# A nanobody against a Moorena DUF4168 domain-containing protein

The target was a DUF4168 domain-containing protein from an unclassified Moorena.

Target sequence: MVGCSSSPDPDPTAAIPTVASSEVKSQELKNYAKAVLAIDQNRQGVYEDIQELTKDKDKIVPEINCTQVKTIAALRRNIRDLAVNYCNRSKTIAESHDLTISRFNSITVSAQSDQKLQRRIHNELVRLQQN

Starting nanobody, numbered sequentially rather than by an antibody scheme: QVQLVESGGSLVQPGGSLRLSCAASGRTFIIYAMGWFRQAPGKEREFVAAIRWISGRTNYADSAKGRFTLSRDNTKNTVYLQMNSLKPDDTAVYYCAAEDWFKGLGSLPSYDYWGQGTQVTVSS

The two are predicted to dock like this:
């Protein structure tokens, strides 16, 4: 398990299973990339909201990883509320693209260390943004 | 895996202009965003501006809006920070930073790669 954040909701004690690049088929890869882009549309706004809340203290938005509950639990309450809302919306978006949150997280975690999968995802992201 | 090299820092007079550059090399296909941070003596590092690598969408700190413009050259994997109407309060070491697409997709931005910094001094 990469950077064990425990998994969030369904079983915080279970490691997130990894998947090989070959186990992510073409249509699933496309759905994943679409979900990532849809989630990304919200990231900048949430980032800016949190940046405003940190303006006079840290000036740097803290690391927030939706699969690592401890990164969320350690936040100040007002920042934590924004992070929780963002993570919940991201879950809903992933599910709307025919991915379970478990499968979305498995692909995400695997991509952090699988360069072949990274390149495949990157190529889809580029292709989708050219439309 | 990604290396960032800043250049262009110098001494300028108040009201002057300066252009910073940051060149990225290595596994640059992983870059989601590139940005600039700055740190003045005795102060904490603060965000200045960032650009989304593929879309070109930018965002700026309040202190930079209207005076600084961030742009990119995709052919050279380089971002530029054009700084106009410089004030003594802009004196700082300016750092280039980059965010990796694959650091927790679905997570908020986190800047994992940093340059060495370039000094900007605004002084009469």

All structures and outcomes described here were computed, and none was measured in an experiment.

## The CDR loops against the target helices

Predicted binding by the variant carrying F29W in CDR1 and W101L in CDR3 surpassed that of the starting design. W29 kept the packing against target Q118, R119 and H122 and, with its ring NH available as a donor, hydrogen-bonded to Q118, while binder R27 lost its bond there. The smaller L101 still touched target L125 but no longer V36. Binder G106 also gained a backbone hydrogen bond with target C66. This variant became the current lead.

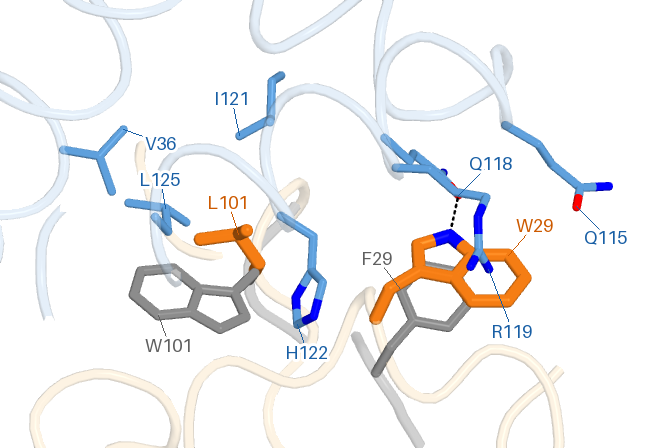
F29W and W101L near target Q118, R119, H122 and L125, with old side chains gray, new ones orange and target residues blue. The close-ups each come from a single predicted structure, whose polar contacts are dashed; the text counts only contacts that most of the models share.

According to the model, the CDR3 swaps F102W, L105P and G106A likely diminished binding. W102 reached the same target residues as phenylalanine (A111, Q112, Q118 and I121), so its bulk bought no new partners. P105 added contacts, including target F104, but A106 lost the backbone bond with target C66. Proline and alanine may have restricted the loop's shape, and the lead stood.

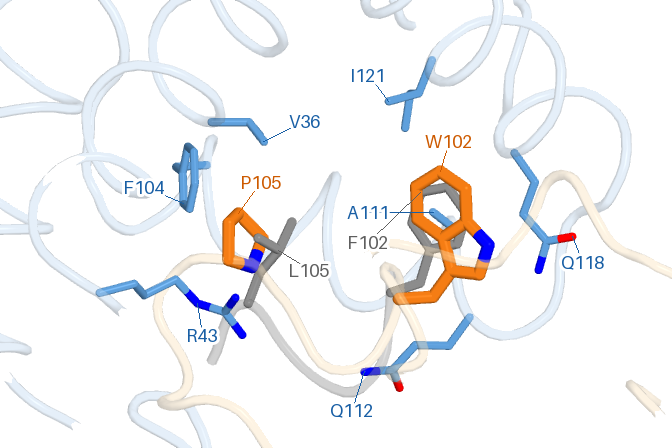
F102W and L105P with target V36, F104, A111, Q112, Q118 and I121.

The prediction marked I54H in CDR2, paired with E99Y in CDR3, as probably a worse binder. H54 added target H122 to the existing contacts with L125, V126 and Q129. Y99 hydrogen-bonded to target R43 and packed against it, but a neutral phenol could not replace glutamate's salt bridge, a plausible cost. Neither swap was kept.

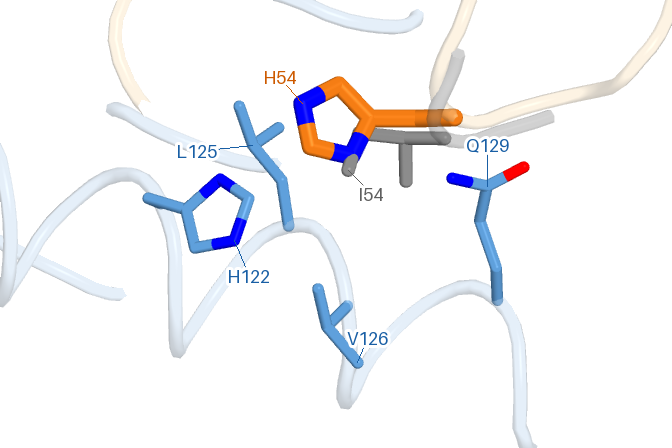
I54H with target H122, L125, V126 and Q129.

Relative to the current lead, Y32H in CDR1 with G104R in CDR3 was predicted to be neutral for binding. H32 preserved tyrosine's hydrogen bond to target D40 and added one to R43. R104 formed a salt bridge with target E63, but binder R52 now lay near the likewise positive target R43. Gains and repulsion may have cancelled, and the lead was unchanged.

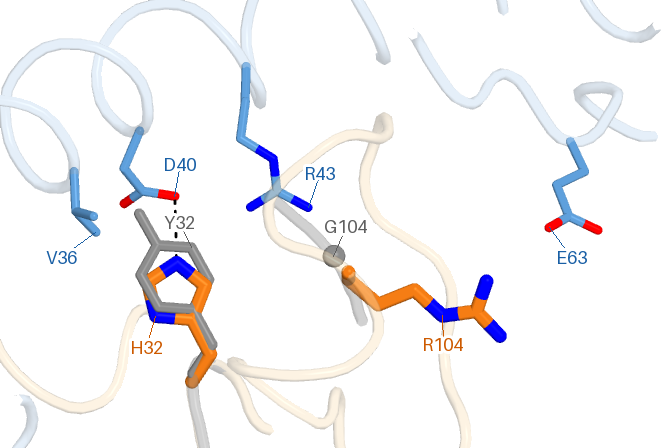
Y32H and G104R with target V36, D40, R43 and E63.

E99N and K103Q in CDR3 gave what was likely a poorer binder than the current lead in the model. Position 103 only grazed target Q112 as either lysine or glutamine. The uncharged N99, however, lost the salt bridge to target R43 and found no stable partner, which made it the more probable cause. The pair was dropped.

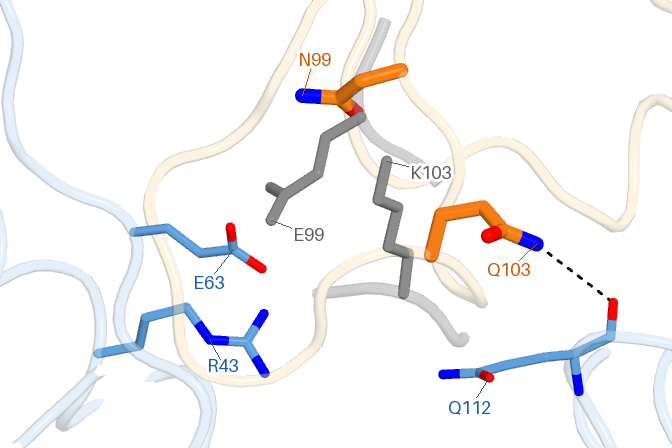
E99N and K103Q with target R43, E63 and Q112.

## CDR3 and its neighbours

Computed binding by the F102S and L105P variant trailed that of the current lead. Serine still touched target A111 and Q112 but fell short of Q118 and I121, which the phenyl ring had reached. P105 spread its packing from target V36 to I39, D40 and R43, while binder G106 lost its backbone bond with target C66. Proline's extra contacts apparently did not offset these losses.

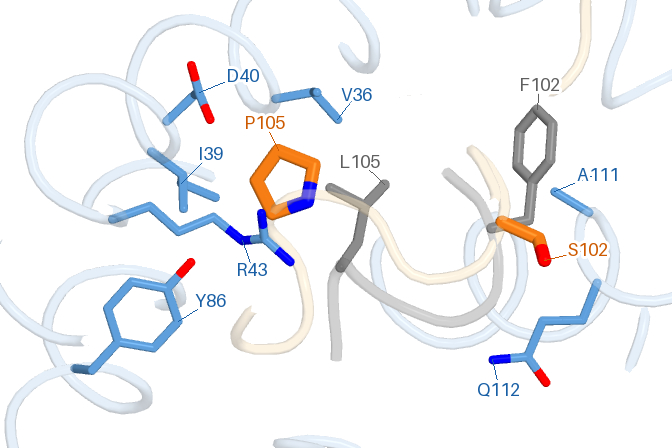
F102S and L105P with target V36, I39, D40, R43, A111 and Q112.

From what the model said, F102G with G106D likely diminished binding by a large margin. The variant had no reliable placement on the target, so no new contacts could be read. It removed the ring lying against target A111 and I121 and put a charge where the backbone had paired with target C66. Either change could have contributed, and both were discarded.

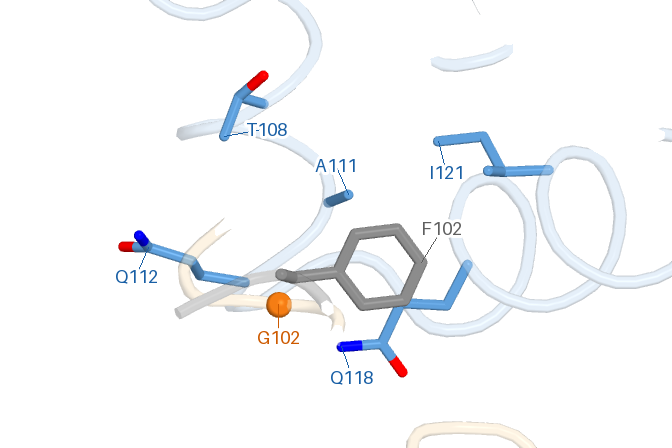
F102G with target T108, A111, Q112, Q118 and I121.

Y32K with L105F was predicted to be a worse binder. K32 made a salt bridge with target D40, but both it and binder R52 sat close to the positive target R43. F105 traded target V36 for I39, F104 and T108, and binder G104 lost its backbone bond to target R43. Crowded positive charge or a displaced loop may have outweighed the new ion pair, so the lead remained.

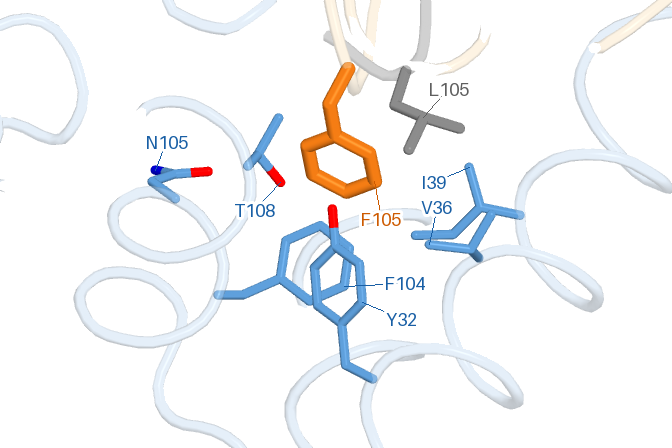
L105F with target V36, I39, F104 and T108.

Together, W29D, F102L, G106L and S107G were modelled as detrimental to binding. D29 kept only faint contact with target R119 and H122, and L102 no longer reached target I121. L106 retained the backbone bond with target C66 and touched N105 and T108, while G107 added a backbone bond to target Y86. Replacing two aromatic rings thinned the packing, but no single swap could be blamed, and the set was dropped.

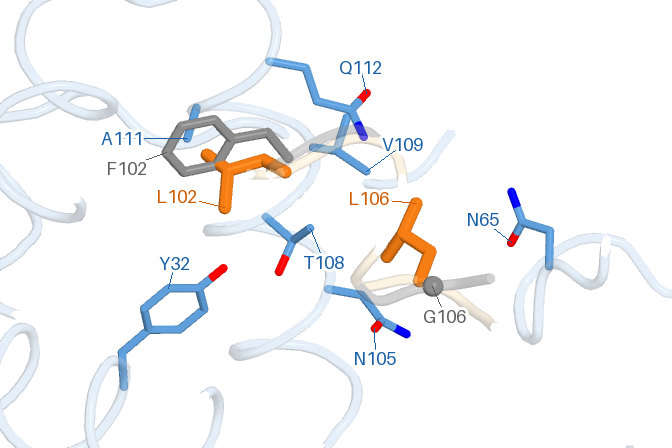
F102L and G106L with target N105, T108, A111 and Q112.

The combination of N59E in CDR2 with E99Y, L101K and S107G gave a far poorer predicted binder than the current lead. E59 hydrogen-bonded to target Q44 but brought its negative charge near E48. Y99 gave up the salt bridge to target R43, and K101 exchanged nonpolar packing on target L125 for a hydrogen bond to H122. G107 kept its backbone bond to target R43, while binder F102 lost hold of target Q112. Poorer charge matching probably contributed, and none of the swaps was kept.

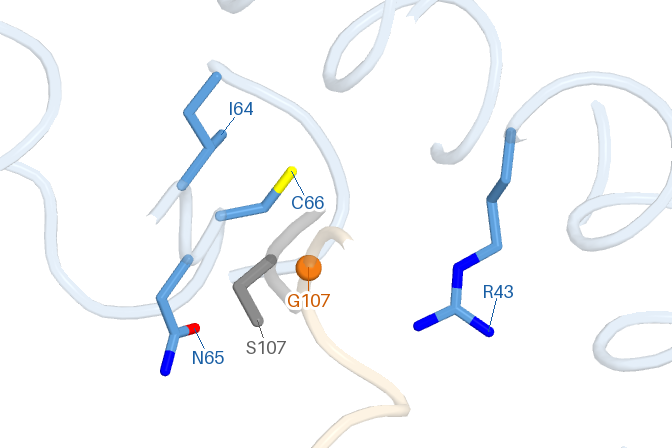
S107G with target R43, I64, N65 and C66.

## CDR2 and CDR3 around target R43

Predicted binding by the variant with R52N in CDR2 and G106S in CDR3 surpassed that of the current lead. N52 replaced a salt bridge to target D40 with a hydrogen bond, and S106 preserved the backbone bond with target C66. The nanobody also shifted, bringing binder I30 onto target Q118 and moving binder I54 from target L125 and Q129 to D40. Removing a positive charge near target R43 may have helped, although the shift obscured the cause. This variant became the lead.

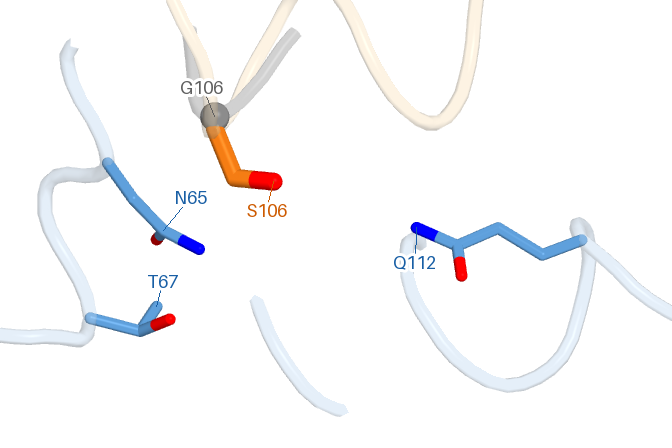
G106S with target N65, T67 and Q112.

In the model, W29D, N52W, F102Y and P109F together likely enhanced binding. D29 kept only target H122, but W52 exchanged the hydrogen bond to target D40 for packing on R43, Q44 and Y47. Y102 retained phenylalanine's contacts and added target T108. F109 extended proline's contacts with target Y47 and V61 to R43, V46 and I64. Broader aromatic packing plausibly outweighed the loss at position 29, and all four swaps entered the lead.

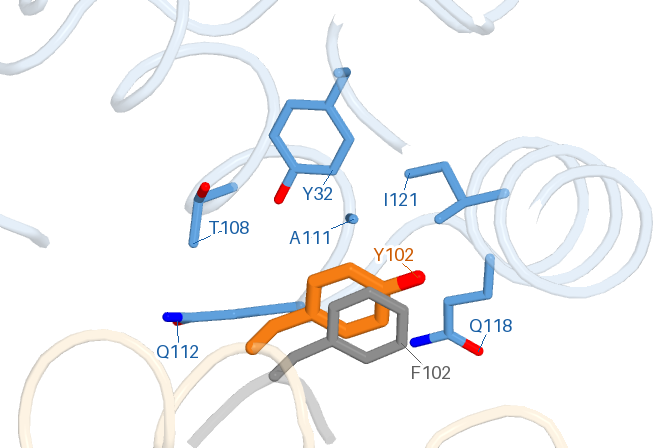
F102Y with target T108, A111, Q112, Q118 and I121.

The prediction marked the CDR3 set E99R, K103R, L105I and S107N as probably a far worse binder. R99 turned the attraction to target R43 into repulsion, the most evident liability. I105 gained packing on target F104 and T108 but lost a backbone bond to Y86. R103 settled against target Q112, and N107 hydrogen-bonded to target N65 instead of E63. The lead stood.

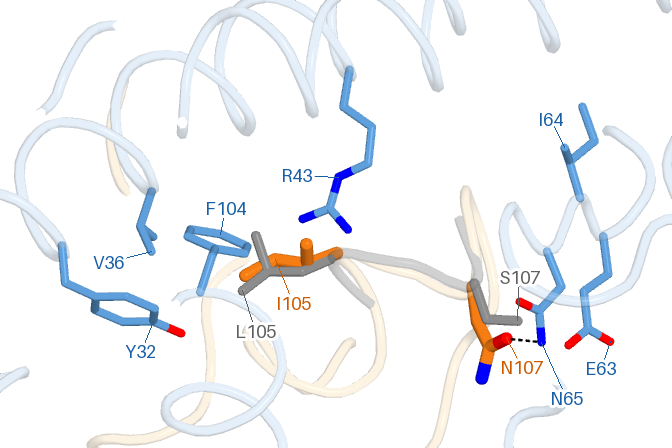
L105I and S107N with target V36, E63, N65 and F104.

Relative to the current lead, Y102G, S106I and S107I were predicted to be detrimental to binding. Without a ring, position 102 only brushed target T108 and Q112. The isoleucines found new packing, including target T13, but I106 lost hydrogen bonds with target M1 and C66, and I107 lost one to target E63. Added nonpolar bulk apparently could not replace the ring and these bonds, so the variant was set aside.

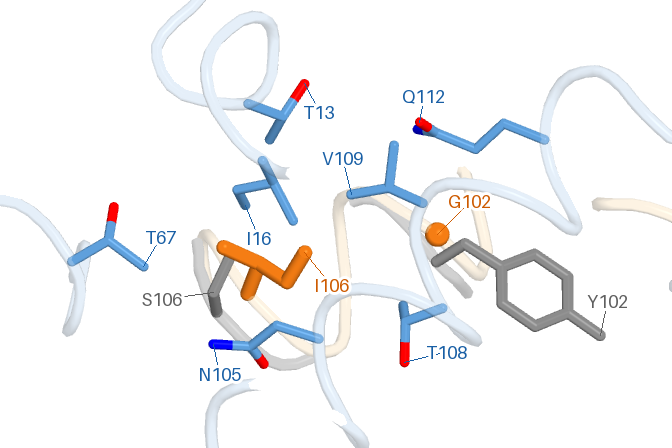
Y102G and S106I with target T13, I16, N105, T108 and Q112.

## The flanking loops and the CDR3 contacts

R27F in CDR1 with I54Q and N59P in CDR2 gave a poorer predicted binder than the current lead. F27 added target Q118 to its contact with Q115, and Q54 stayed against target L37 and D40 while hydrogen-bonding to Q129. P59, lacking asparagine's amide, lost a bond to target Q51. Binder Y32 and Y102 also lost bonds to target R43 and Q112, respectively, suggesting that the disturbance spread. None was retained.

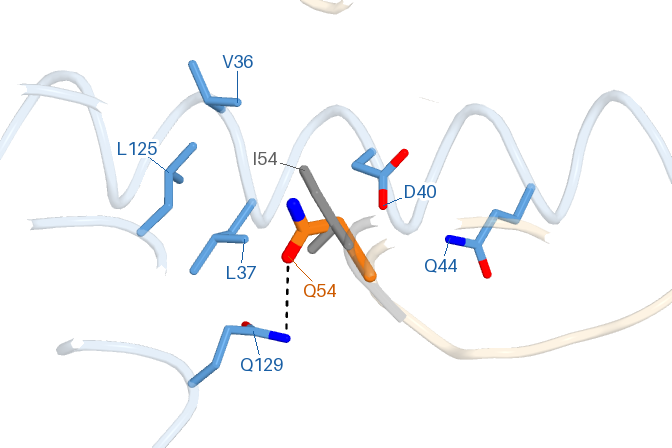
I54Q with target L37, D40, L125 and Q129.

Computed binding by the D29S and F109P variant trailed far behind that of the current lead. S29 touched target H122 just as aspartate had. Proline, however, kept only target Y47 and V61, giving up R43, V46 and I64, and framework residues F37 and R45 of the binder left target I60. The missing ring at 109 was the likelier cause, and the lead was unchanged.

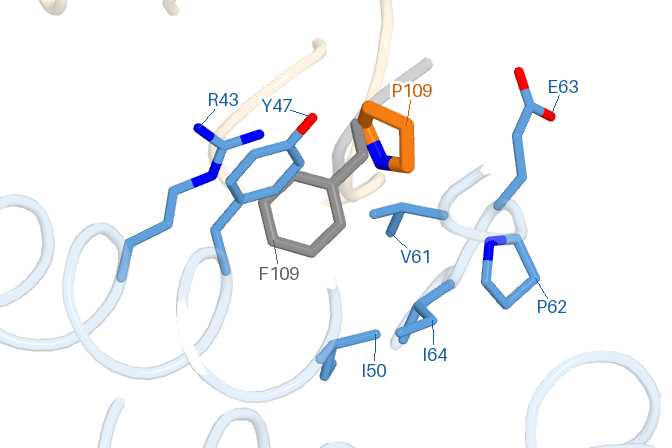
F109P with target R43, Y47, V61 and I64.

From what the model said, Y32G, K103I and S106G likely enhanced binding. G32 surrendered hydrogen bonds to target D40 and R43, while I103 packed against target Q112, which lysine had only grazed. G106 lost contact with target M1 but kept the backbone bond with C66. In CDR1, R27 gained a bond to the backbone of target S113, and D29 added packing on target Q118 and R119. Glycine may have let that loop settle closer, though no swap was isolated. All three were kept.

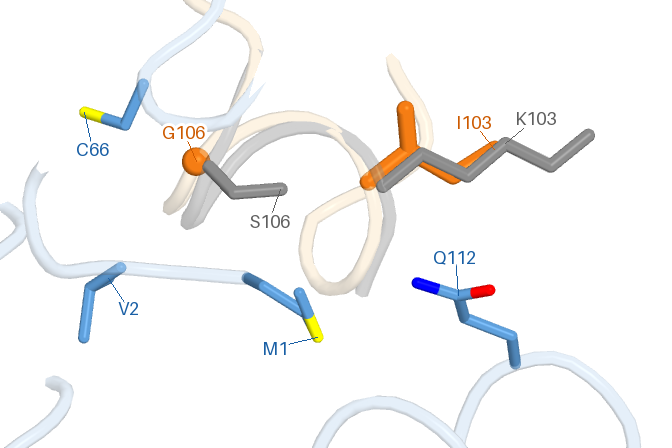
K103I and S106G with target M1, V2, C66 and Q112.

## What the target wants from a binder

That last variant was the best overall, with a confidently modelled interface and far better predicted binding than the starting design.

Final sequence: QVQLVESGGSLVQPGGSLRLSCAASGRTDIIGAMGWFRQAPGKEREFVAAIWWISGRTNYADSAKGRFTLSRDNTKNTVYLQMNSLKPDDTAVYYCAAEDLYIGLGSLFSYDYWGQGTQVTVSS

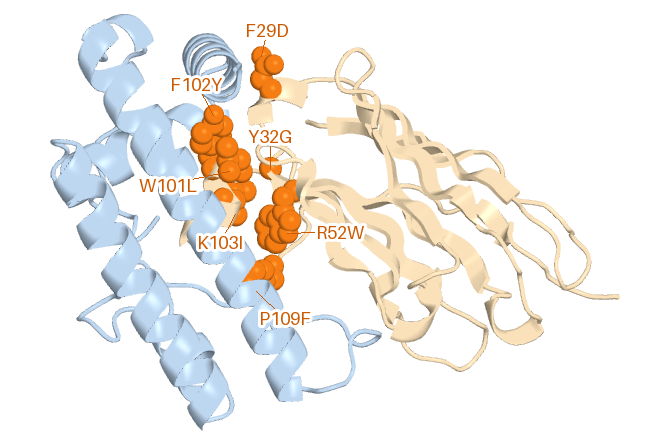
The final complex, with the target pale blue, the binder pale orange and side chains that differ from the start as orange spheres.

Because swaps always came in groups, the preferences at individual positions were inferences. The predictions favored an interface carried mainly by CDR3: glutamate at 99 opposite target R43, phenylalanine or tyrosine at 102 against target A111, Q112 and I121, and phenylalanine at 109 against target V46, Y47, V61 and I64. They also favored leucine at 105 beside target V36 and a small glycine or serine at 106, whose backbone paired with target C66. Binder L108, never varied, made a similar pairing with target I64.

In CDR2, the best design placed tryptophan at 52 against target R43, Q44 and Y47, and kept isoleucine at 54 against target L37 and L125. CDR1 seemed more tolerant, since leads carried either aromatic or small residues at 29 and 32.

The predictions argued against removing or reversing the charge at 99, losing the rings at 102 or 109, enlarging 106 beyond serine, and crowding target R43 with positive charge. Extra contacts alone did not ensure better predicted binding, particularly when a variant gave up the salt bridge or backbone bonds holding CDR3 in place.